The target is bacterial holo-[acyl-carrier-protein] synthase, the enzyme that attaches a phosphopantetheine arm to acyl carrier protein. The site is mostly helical, with aromatic and aliphatic side chains set among lysines and arginines, and the binder is a nanobody. Every structure and binding effect described here comes from computation, not from experiment.

Target sequence: MIFGTGLDIIEIKRIKSSIGRFSGKFEERIFTADEIAYCRARSNPFPHFAGRFAAKEAVMKSLGTGMAEGIRWKDMEVLSLESGKPELKLTGKSKDLADSKNIKHIHISISHDRIYAVAHAIAES

Starting nanobody: QVQLQESGGGLVQPGGSLRLSCAASGDTFDFHDVGWYRQAPGHQRELVAVKITEFLSFYTESVKGRFTISRDNARKMVYLQMNSLKPEDTAVYYCNANNYDDESDDVETEQYWGQGTQVTVSS

Modelled complex:
């Protein structure tokens, strides 16, 4: 059963600006060490940071405003499968909260072009 | 032309609360982020809180857990709820809003500032 869906679109420039403006605190708050390492390994890391940010925003939208306040950014990790398909891993207190609402899986999809990153999330119960 | 105007400042006892409001006037309220800064006499203006998205806000360490920034796009308002106020919170508080330059690929942002509202915390 679908618990909820969420969609987010964001300009890659905005993510680049936030990373620069907040002297690493933005990255540190939002992304896991593995996500940072993955993105920084790319020739242009910013579309990949933006894609992961959009995915996490979409996940929180799919859960709704009240529940989203209990979700921690670093409890969400976007994994890159061998096929190239992104997968969301939820951990910690955020996973406990999702379990308490009988959410079994959170599906994500991510795409970007030169300007925008977009992500969609489906919370399945 | 965007203009920002703060209200809600005043005198309050330690431990008290105030809610600052910032009204935006102009054609749009689609800023990239909105925030509050403060400046005490003899000090530099410092960041208090910034709201980047619906789900992402940053606070300076000394106000975490006591202050909450919020944004109402429909009413073109930014708020700062200040609880458990301390004498060191005494300052002029400024509303701030940021956009980036539409004609540039650079990461620089265009900033807008209010006139400030005085908050005084004393017994």
């Amino acid at each position: 059963m679908i618990f909820g869906t969420g969609l987010d679109i964001i300009e890659i420039k905005r993510i680049k600006s936030s990373i620069g403006r907040f002297s690493g605190k933005f990255e540190e708050r939002i992304f896991t060490a593995d996500e940072i390492a993955y993105c920084r390994a790319r020739s242009n890391p910013f579309p990949h940071f933006a894609g992961r940010f959009a995915a996490k925003e979409a996940v929180m939208k799919s859960l709704g405003t009240g529940m989203a306040e209990g979700i921690r950014w670093k409890d969400m990790e976007v994994l890159s499968l061998e096929s190239g398909k992104p997968e969301l891993k939820l951990t910690g207190k955020s996973k406990d909260l999702a379990d308490s609402k009988n959410i079994k899986h959170i599906h994500i999809s991510i795409s970007h072009d030169r300007i925008y990153a977009v992500a969609h999330a489906i919370a399945e119960s | 032309q965007v203009q920002l105007q703060e209200s809600g400042g005043g005198l309050v006892q330690p431990g008290g609360s105030l809610r600052l409001s910032c009204a935006a006037s102009g054609d749009t309220f689609d800023f990239h982020d909105v925030g509050w800064y403060r400046q005490a006499p003899g000090h530099q203006r410092e960041l208090v809180a910034v709201k980047i998205t619906e789900f992402l806000s940053f606070y300076t360490e000394s106000v975490k857990g006591r202050f909450t920034i919020s944004r109402d796009n429909a009413r073109k308002m930014v708020y700062l709820q200040m609880n458990s106020l301390k004498p060191e919170d005494t300052a002029v508080y400024y509303c701030n809003a940021n956009n980036y330059d539409d004609e540039s690929d650079d990461v620089e942002t265009e900033q807008y500032w209010g006139q400030g509202t005085q908050v005084t915390v004393s017994s």

Numbering runs sequentially along each chain, without an antibody scheme. Each round mutates the best design so far, called the template.

What happens with H32Q and F58W? In CDR1, His32 rests against the target's Arg14 and makes a backbone hydrogen bond to it. In CDR2, Phe58 lies against target Phe22, Lys25, Phe26 and Arg29. Computed binding goes down sharply, and no reliable bound structure emerges. Tryptophan may be too bulky here, though either mutation could be responsible.

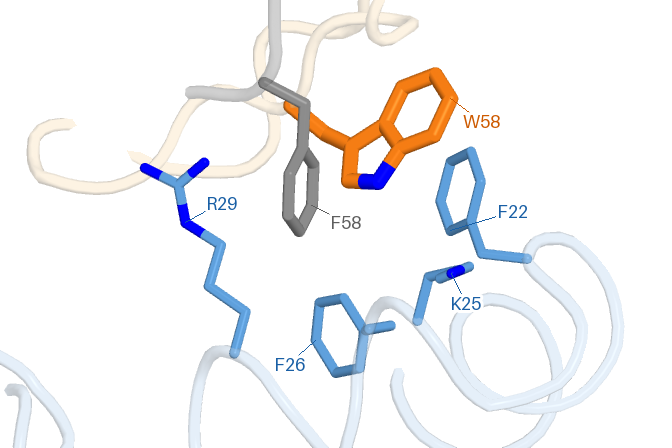
F58W beside target Phe22, Lys25, Phe26 and Arg29, with the old side chain gray, the new one orange and the target blue. Each close-up shows one of several predicted models, with close polar atoms joined by dashes; the text goes by what most predictions agree on, which may be fewer bonds.

How do D33E and N98R fare? Asp33 forms a salt bridge with target Arg21, which Asn98 in CDR3 only grazes. The result is a predicted gain, and both mutations enter the template. Glu33 keeps the salt bridge, perhaps with a more comfortable reach. Arg98 puts a positive charge near that same arginine, so its contacts do not explain the gain.

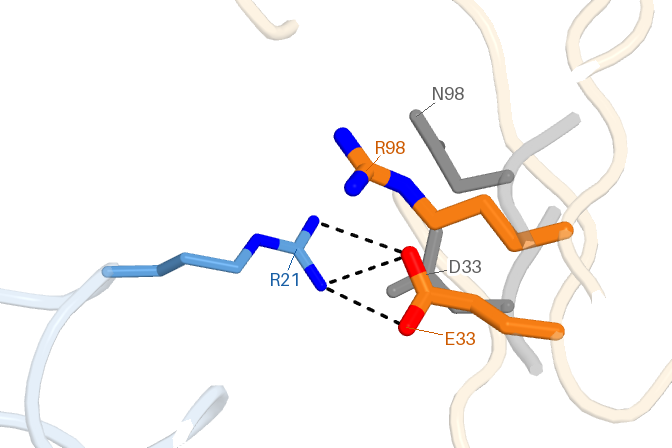
D33E and N98R around target Arg21.

What about L56M, F58R and D101E? Leu56 sits among target Phe26, Arg29, Ile30, Phe53 and Trp73, and Phe58 covers the neighboring aromatic patch. Asp101 has a backbone hydrogen bond to target Lys13. The predicted effect is strongly negative, and the nanobody cannot be placed with confidence. One plausible cause is that arginine suits poorly a greasy patch already edged with positive charge.

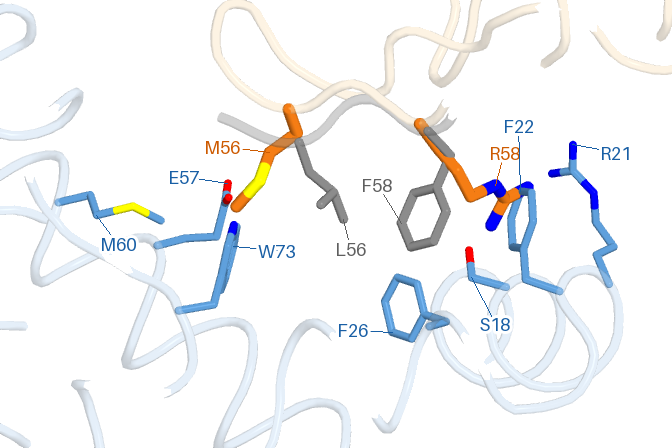
L56M and F58R laid onto the earlier design's pose, near target Phe22, Phe26, Met60 and Trp73.

Do H32S, D105G and T109E make a difference? His32 still leans on target Arg14, while Asp105 and Thr109 have no lasting contacts. Computed binding goes up, and all three are kept. Ser32 retains the backbone bond, Gly105 gains one to target Arg114, and Glu109 brushes target Ser17. Elsewhere in CDR3, Tyr100 and Val107 now meet target Glu11, while Asp102 loses its like-charge encounter with it. Glycine's flexibility may help the loop resettle, but its share is not isolated.

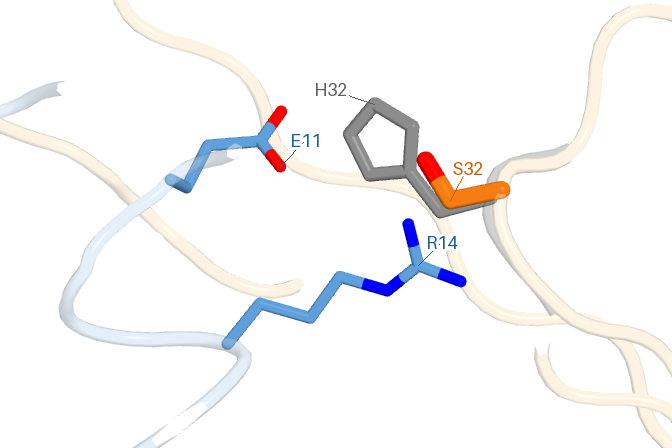
H32S with target Glu11 and Arg14.

Where do I52S, L56Y and R98M lead? Ile52 touches target Phe22 and Phe26 and has a backbone bond to Arg14. Leu56 fills its hydrophobic pocket, and Arg98 now lies along target Arg21. A large predicted loss follows, with no trustworthy model of the complex. Serine probably gives up nonpolar contact, and tyrosine may overfill the pocket.

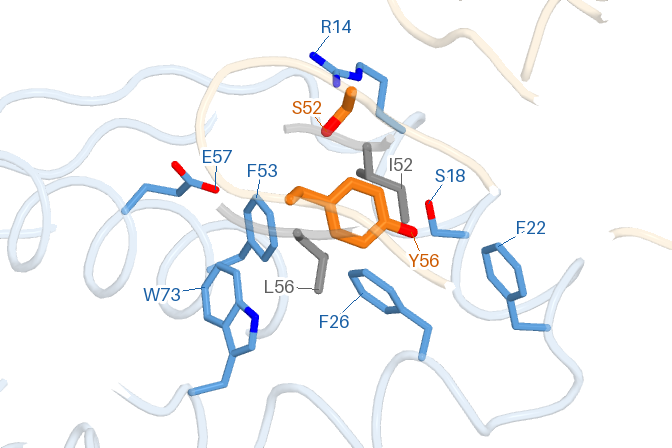
L56Y and I52S among target Arg14, Phe22, Phe26, Phe53 and Trp73.

What do L56I, R98N and Y100F do? Leu56 reaches the pocket's aromatic walls, Arg98 contacts target Arg21, and Tyr100 rests on target Glu11 and Arg14. The combination is predicted to impair binding severely. The binding mode becomes uncertain, so contacts cannot identify the cause, although isoleucine's branch near the backbone may fit the pocket less well.

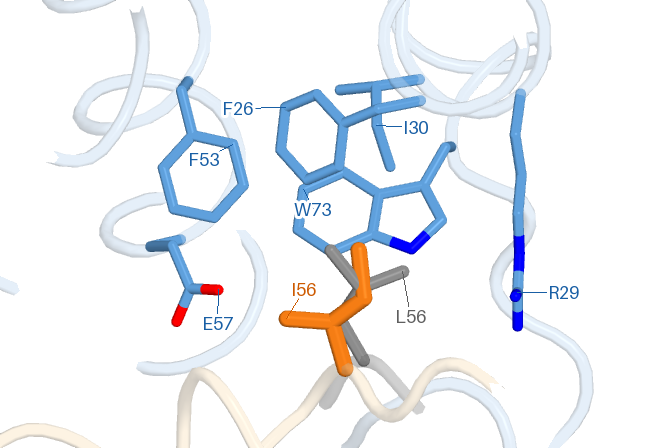
L56I with target Phe26, Arg29, Ile30, Phe53 and Trp73.

How does the template respond to F58M, D102P and V107I? Phe58 spans its patch as far as target Arg29, and Asp102 hydrogen-bonds to target Tyr116. Val107 touches target Glu11 and Lys13, with a backbone bond to the lysine. Computed binding goes down. Met58 misses target Arg29, while Pro102 and Ile107 make only glancing contacts. Proline cannot replace aspartate's hydrogen bonding and may also bend CDR3 away.

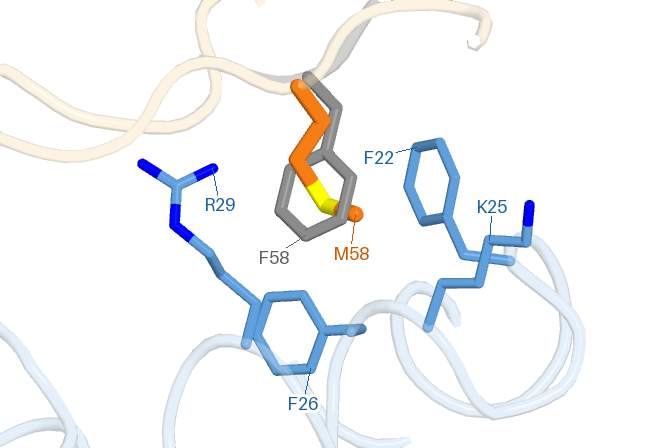
F58M against target Phe22, Lys25, Phe26 and Arg29.

What if Y100F and V107I come with N99T and E108V? Tyr100 and Val107 sit around target Glu11, Lys13 and Arg14, whereas Asn99 and Glu108 have no regular partner on the target. The predicted effect is positive, and this becomes the template. Both contact positions keep their partners, with Phe100 adding target Ser17 and Ile107 adding target Ile115. Glu33 also gains a salt bridge to target Arg14, and Glu109 a hydrogen bond to target Ser17. A snugger CDR3 is a likely reason. Y100F and V107I each appeared in a losing round, a reminder that a group's result does not judge every member.

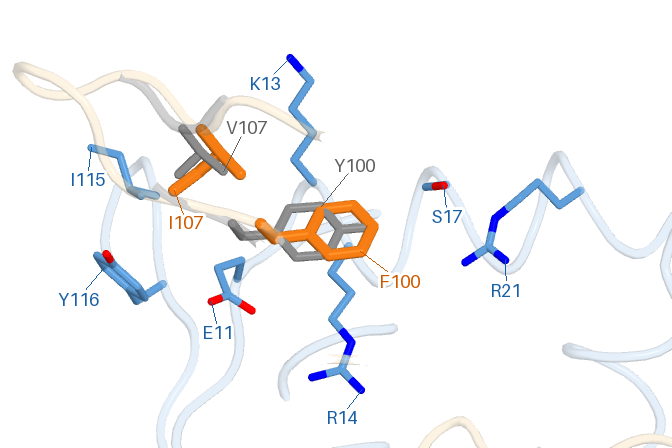
V107I and Y100F near target Glu11, Lys13, Arg14, Ser17 and Ile115.

What comes of T53N, L56E and F58I, all in CDR2? Thr53 contacts target Phe53 and hydrogen-bonds to target Glu57, while Leu56 and Phe58 share target Phe26 and Arg29. Computed binding goes down steeply, leaving no dependable bound arrangement. Burying glutamate in a hydrophobic pocket is a likely cost, though the other mutations may contribute.

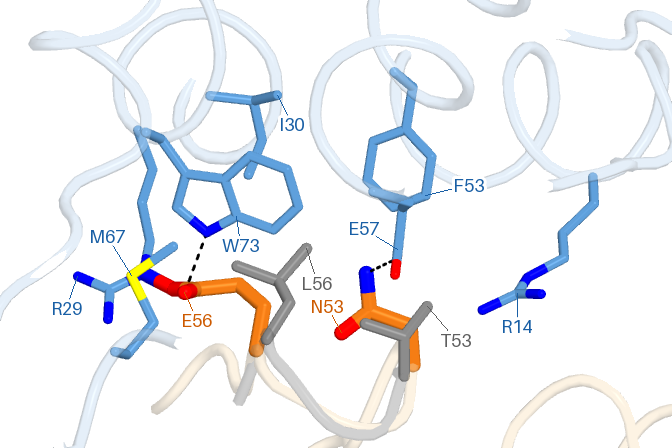
L56E and T53N with target Arg29, Ile30, Phe53, Glu57 and Trp73.

Do S32N, I52L and L56I shift the prediction? Ser32 and Ile52 both have backbone bonds to target Arg14, and Ile52 and Leu56 nestle among the target's aromatic rings. The answer is a predicted loss. Asn32 keeps its bond but not its packing, and Leu52 preserves the old contacts. Ile56 no longer reaches target Phe26 or Phe53, and the binder's Phe55 loses a backbone bond to target Trp73. The pocket appears to care about shape as well as hydrophobicity.

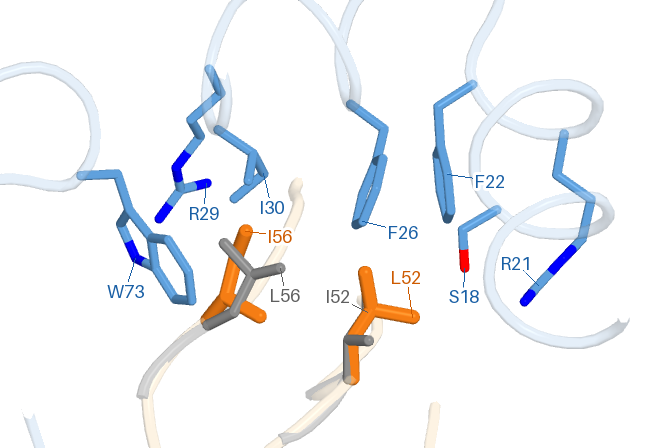
L56I and I52L beside target Phe22, Phe26, Arg29, Ile30 and Trp73.

How about R98T, F100Y and I107W? Arg98 lies against target Arg21, Phe100 against target Glu11, Arg14 and Ser17, and Ile107 against target Glu11, Lys13 and Ile115. Together they are predicted to impair binding greatly. Thr98 loses touch with the target, and Tyr100 retains only target Arg14. Trp107 adds target Tyr116 but gives up the backbone bond to Lys13, suggesting that its bulk displaces the loop.

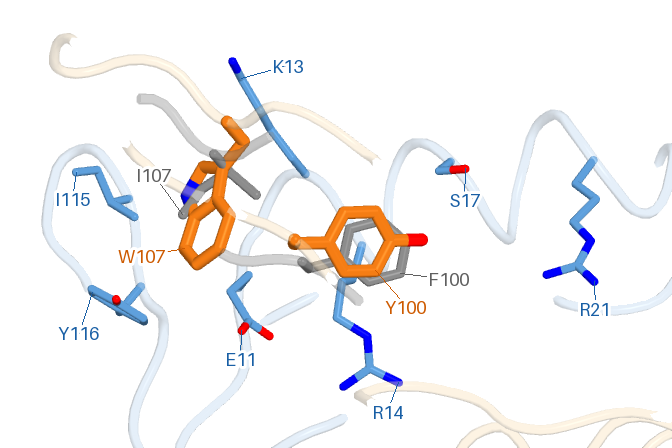
I107W and F100Y around target Glu11, Lys13, Arg14, Ile115 and Tyr116.

What follows from F55L, F100L and D106Y? Phe55 covers target Met60, Lys61 and Ala68 and has its backbone bond to Trp73. Phe100 sits as before, and Asp106 skims target Lys13. The predicted loss is large. Leu55 holds only target Met60, Leu100 loses target Ser17, and Tyr106 finds no stable partner. CDR3's hydrogen bonds to target Arg114 and Tyr116 also disappear. Leucine probably cannot cover the surfaces that the flat rings do.

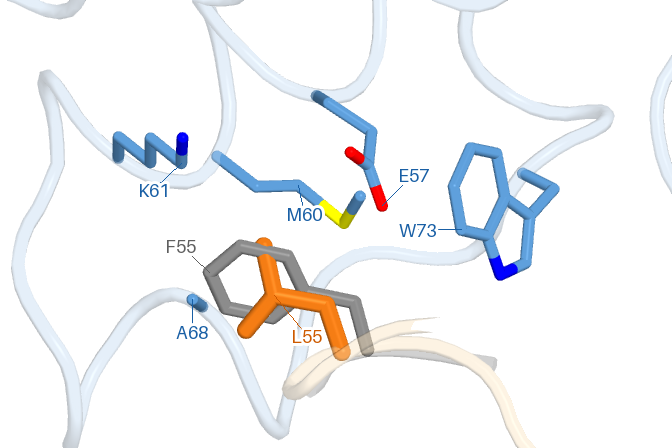
F55L with target Glu57, Met60, Lys61, Ala68 and Trp73.

What is the effect of F31I, I52L and E54R? Phe31 makes no consistent contact, Ile52 lies on target Phe22 and Phe26, and Glu54 just reaches target Lys61 and Thr65. The set is predicted to improve binding and joins the template. Ile31 stays out of contact and Leu52 keeps the same partners, while Arg54 settles against target Lys61. The binder's Phe55 loses its bond to target Trp73. Arginine's long chain may offer useful packing despite the like charge, but the contacts explain this gain only weakly.

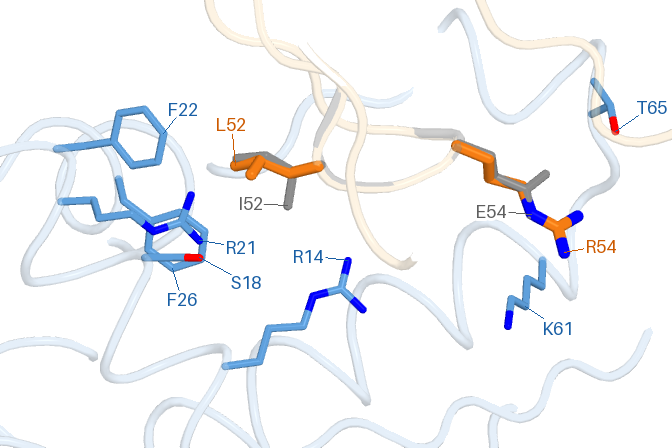
I52L and E54R near target Arg14, Phe22, Phe26, Lys61 and Thr65.

How do S32D, D102E and G105D play out? Ser32 and Gly105 make backbone bonds to target Arg14 and Arg114 respectively, and Asp102 bonds to target Tyr116. The predicted effect is negative. Asp32 gains a salt bridge to target Arg14 but also approaches the negatively charged Glu11. Glu102 keeps its hydrogen bond, whereas Asp105 loses the one glycine made. Repulsion and a less flexible loop may outweigh the new ion pair.

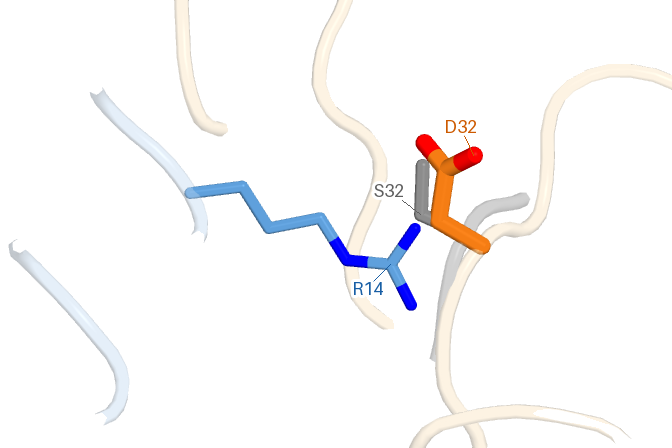
S32D beside target Arg14.

What changes with R54V, S57N and I107L? Arg54 rests on target Lys61, Ser57 has a backbone bond to target Arg29, and Ile107 contacts target Glu11, Lys13 and Ile115. Computed binding goes down. Asn57 and Leu107 keep those contacts, but Val54 loses touch, probably because it is too short. Farther away, the binder's Glu33, Phe100 and Asp102 lose their links to target Arg14, Ser17 and Tyr116 respectively, so the cost may be spread across the interface.

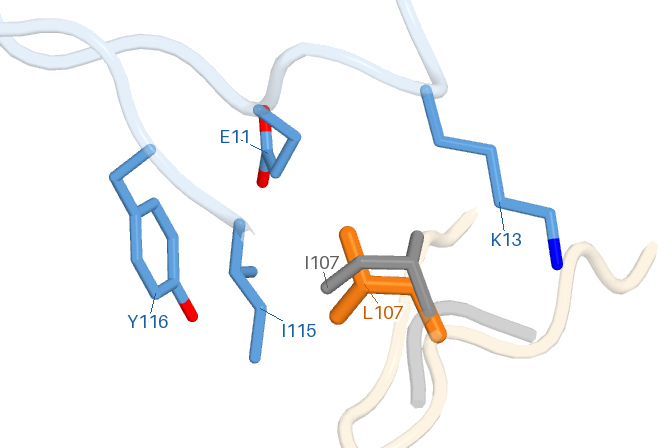
I107L with target Glu11, Lys13, Ile115 and Tyr116.

The best design overall is the template that took in F31I, I52L and E54R, on top of H32S, D33E, N98R, N99T, Y100F, D105G, V107I, E108V and T109E. It shows a large predicted gain over the start, and its interface is modelled with confidence.

Final nanobody: QVQLQESGGGLVQPGGSLRLSCAASGDTFDISEVGWYRQAPGHQRELVAVKLTRFLSFYTESVKGRFTISRDNARKMVYLQMNSLKPEDTAVYYCNARTFDDESGDIVEEQYWGQGTQVTVSS

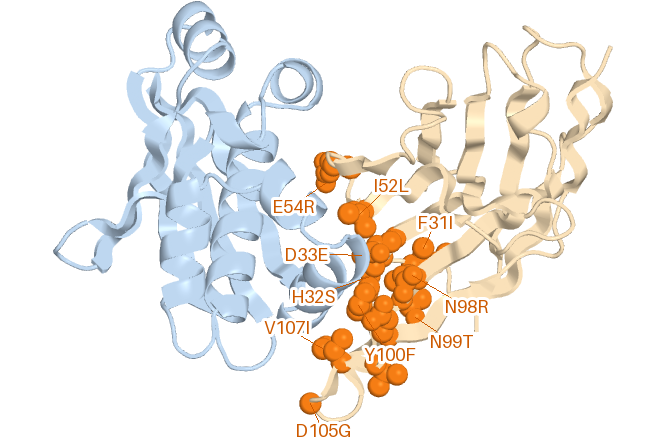
The whole final complex, with the target pale blue, the binder pale orange and side chains that differ from the start as orange spheres.

For this target, the predictions favor a hydrophobic CDR2 of a particular shape. That means leucine at 56 in the pocket formed by target Phe26, Ile30, Phe53 and Trp73, phenylalanines at 55 and 58, and leucine or isoleucine at 52. Alongside them, Thr53 hydrogen-bonds to target Glu57 and a long Arg54 reaches target Lys61.

Around that core, they favor a small, neutral serine at 32 and a glutamate at 33 that pairs with target Arg14 and Arg21. In CDR3, the preferred combination has Arg98, Phe100 and Ile107 for packing, with Asp102, Gly105 and Glu109 supplying hydrogen bonds.

The predictions argue against replacing the binder's Phe55, Leu56 or Phe58, since every round that does so lowers computed binding. They also disfavor sets that bring proline to 102, tryptophan to 107, or aspartate to 32 and 105, even on a site this rich in positive charge. Because the mutations always come in groups, each of these single-position preferences remains an inference.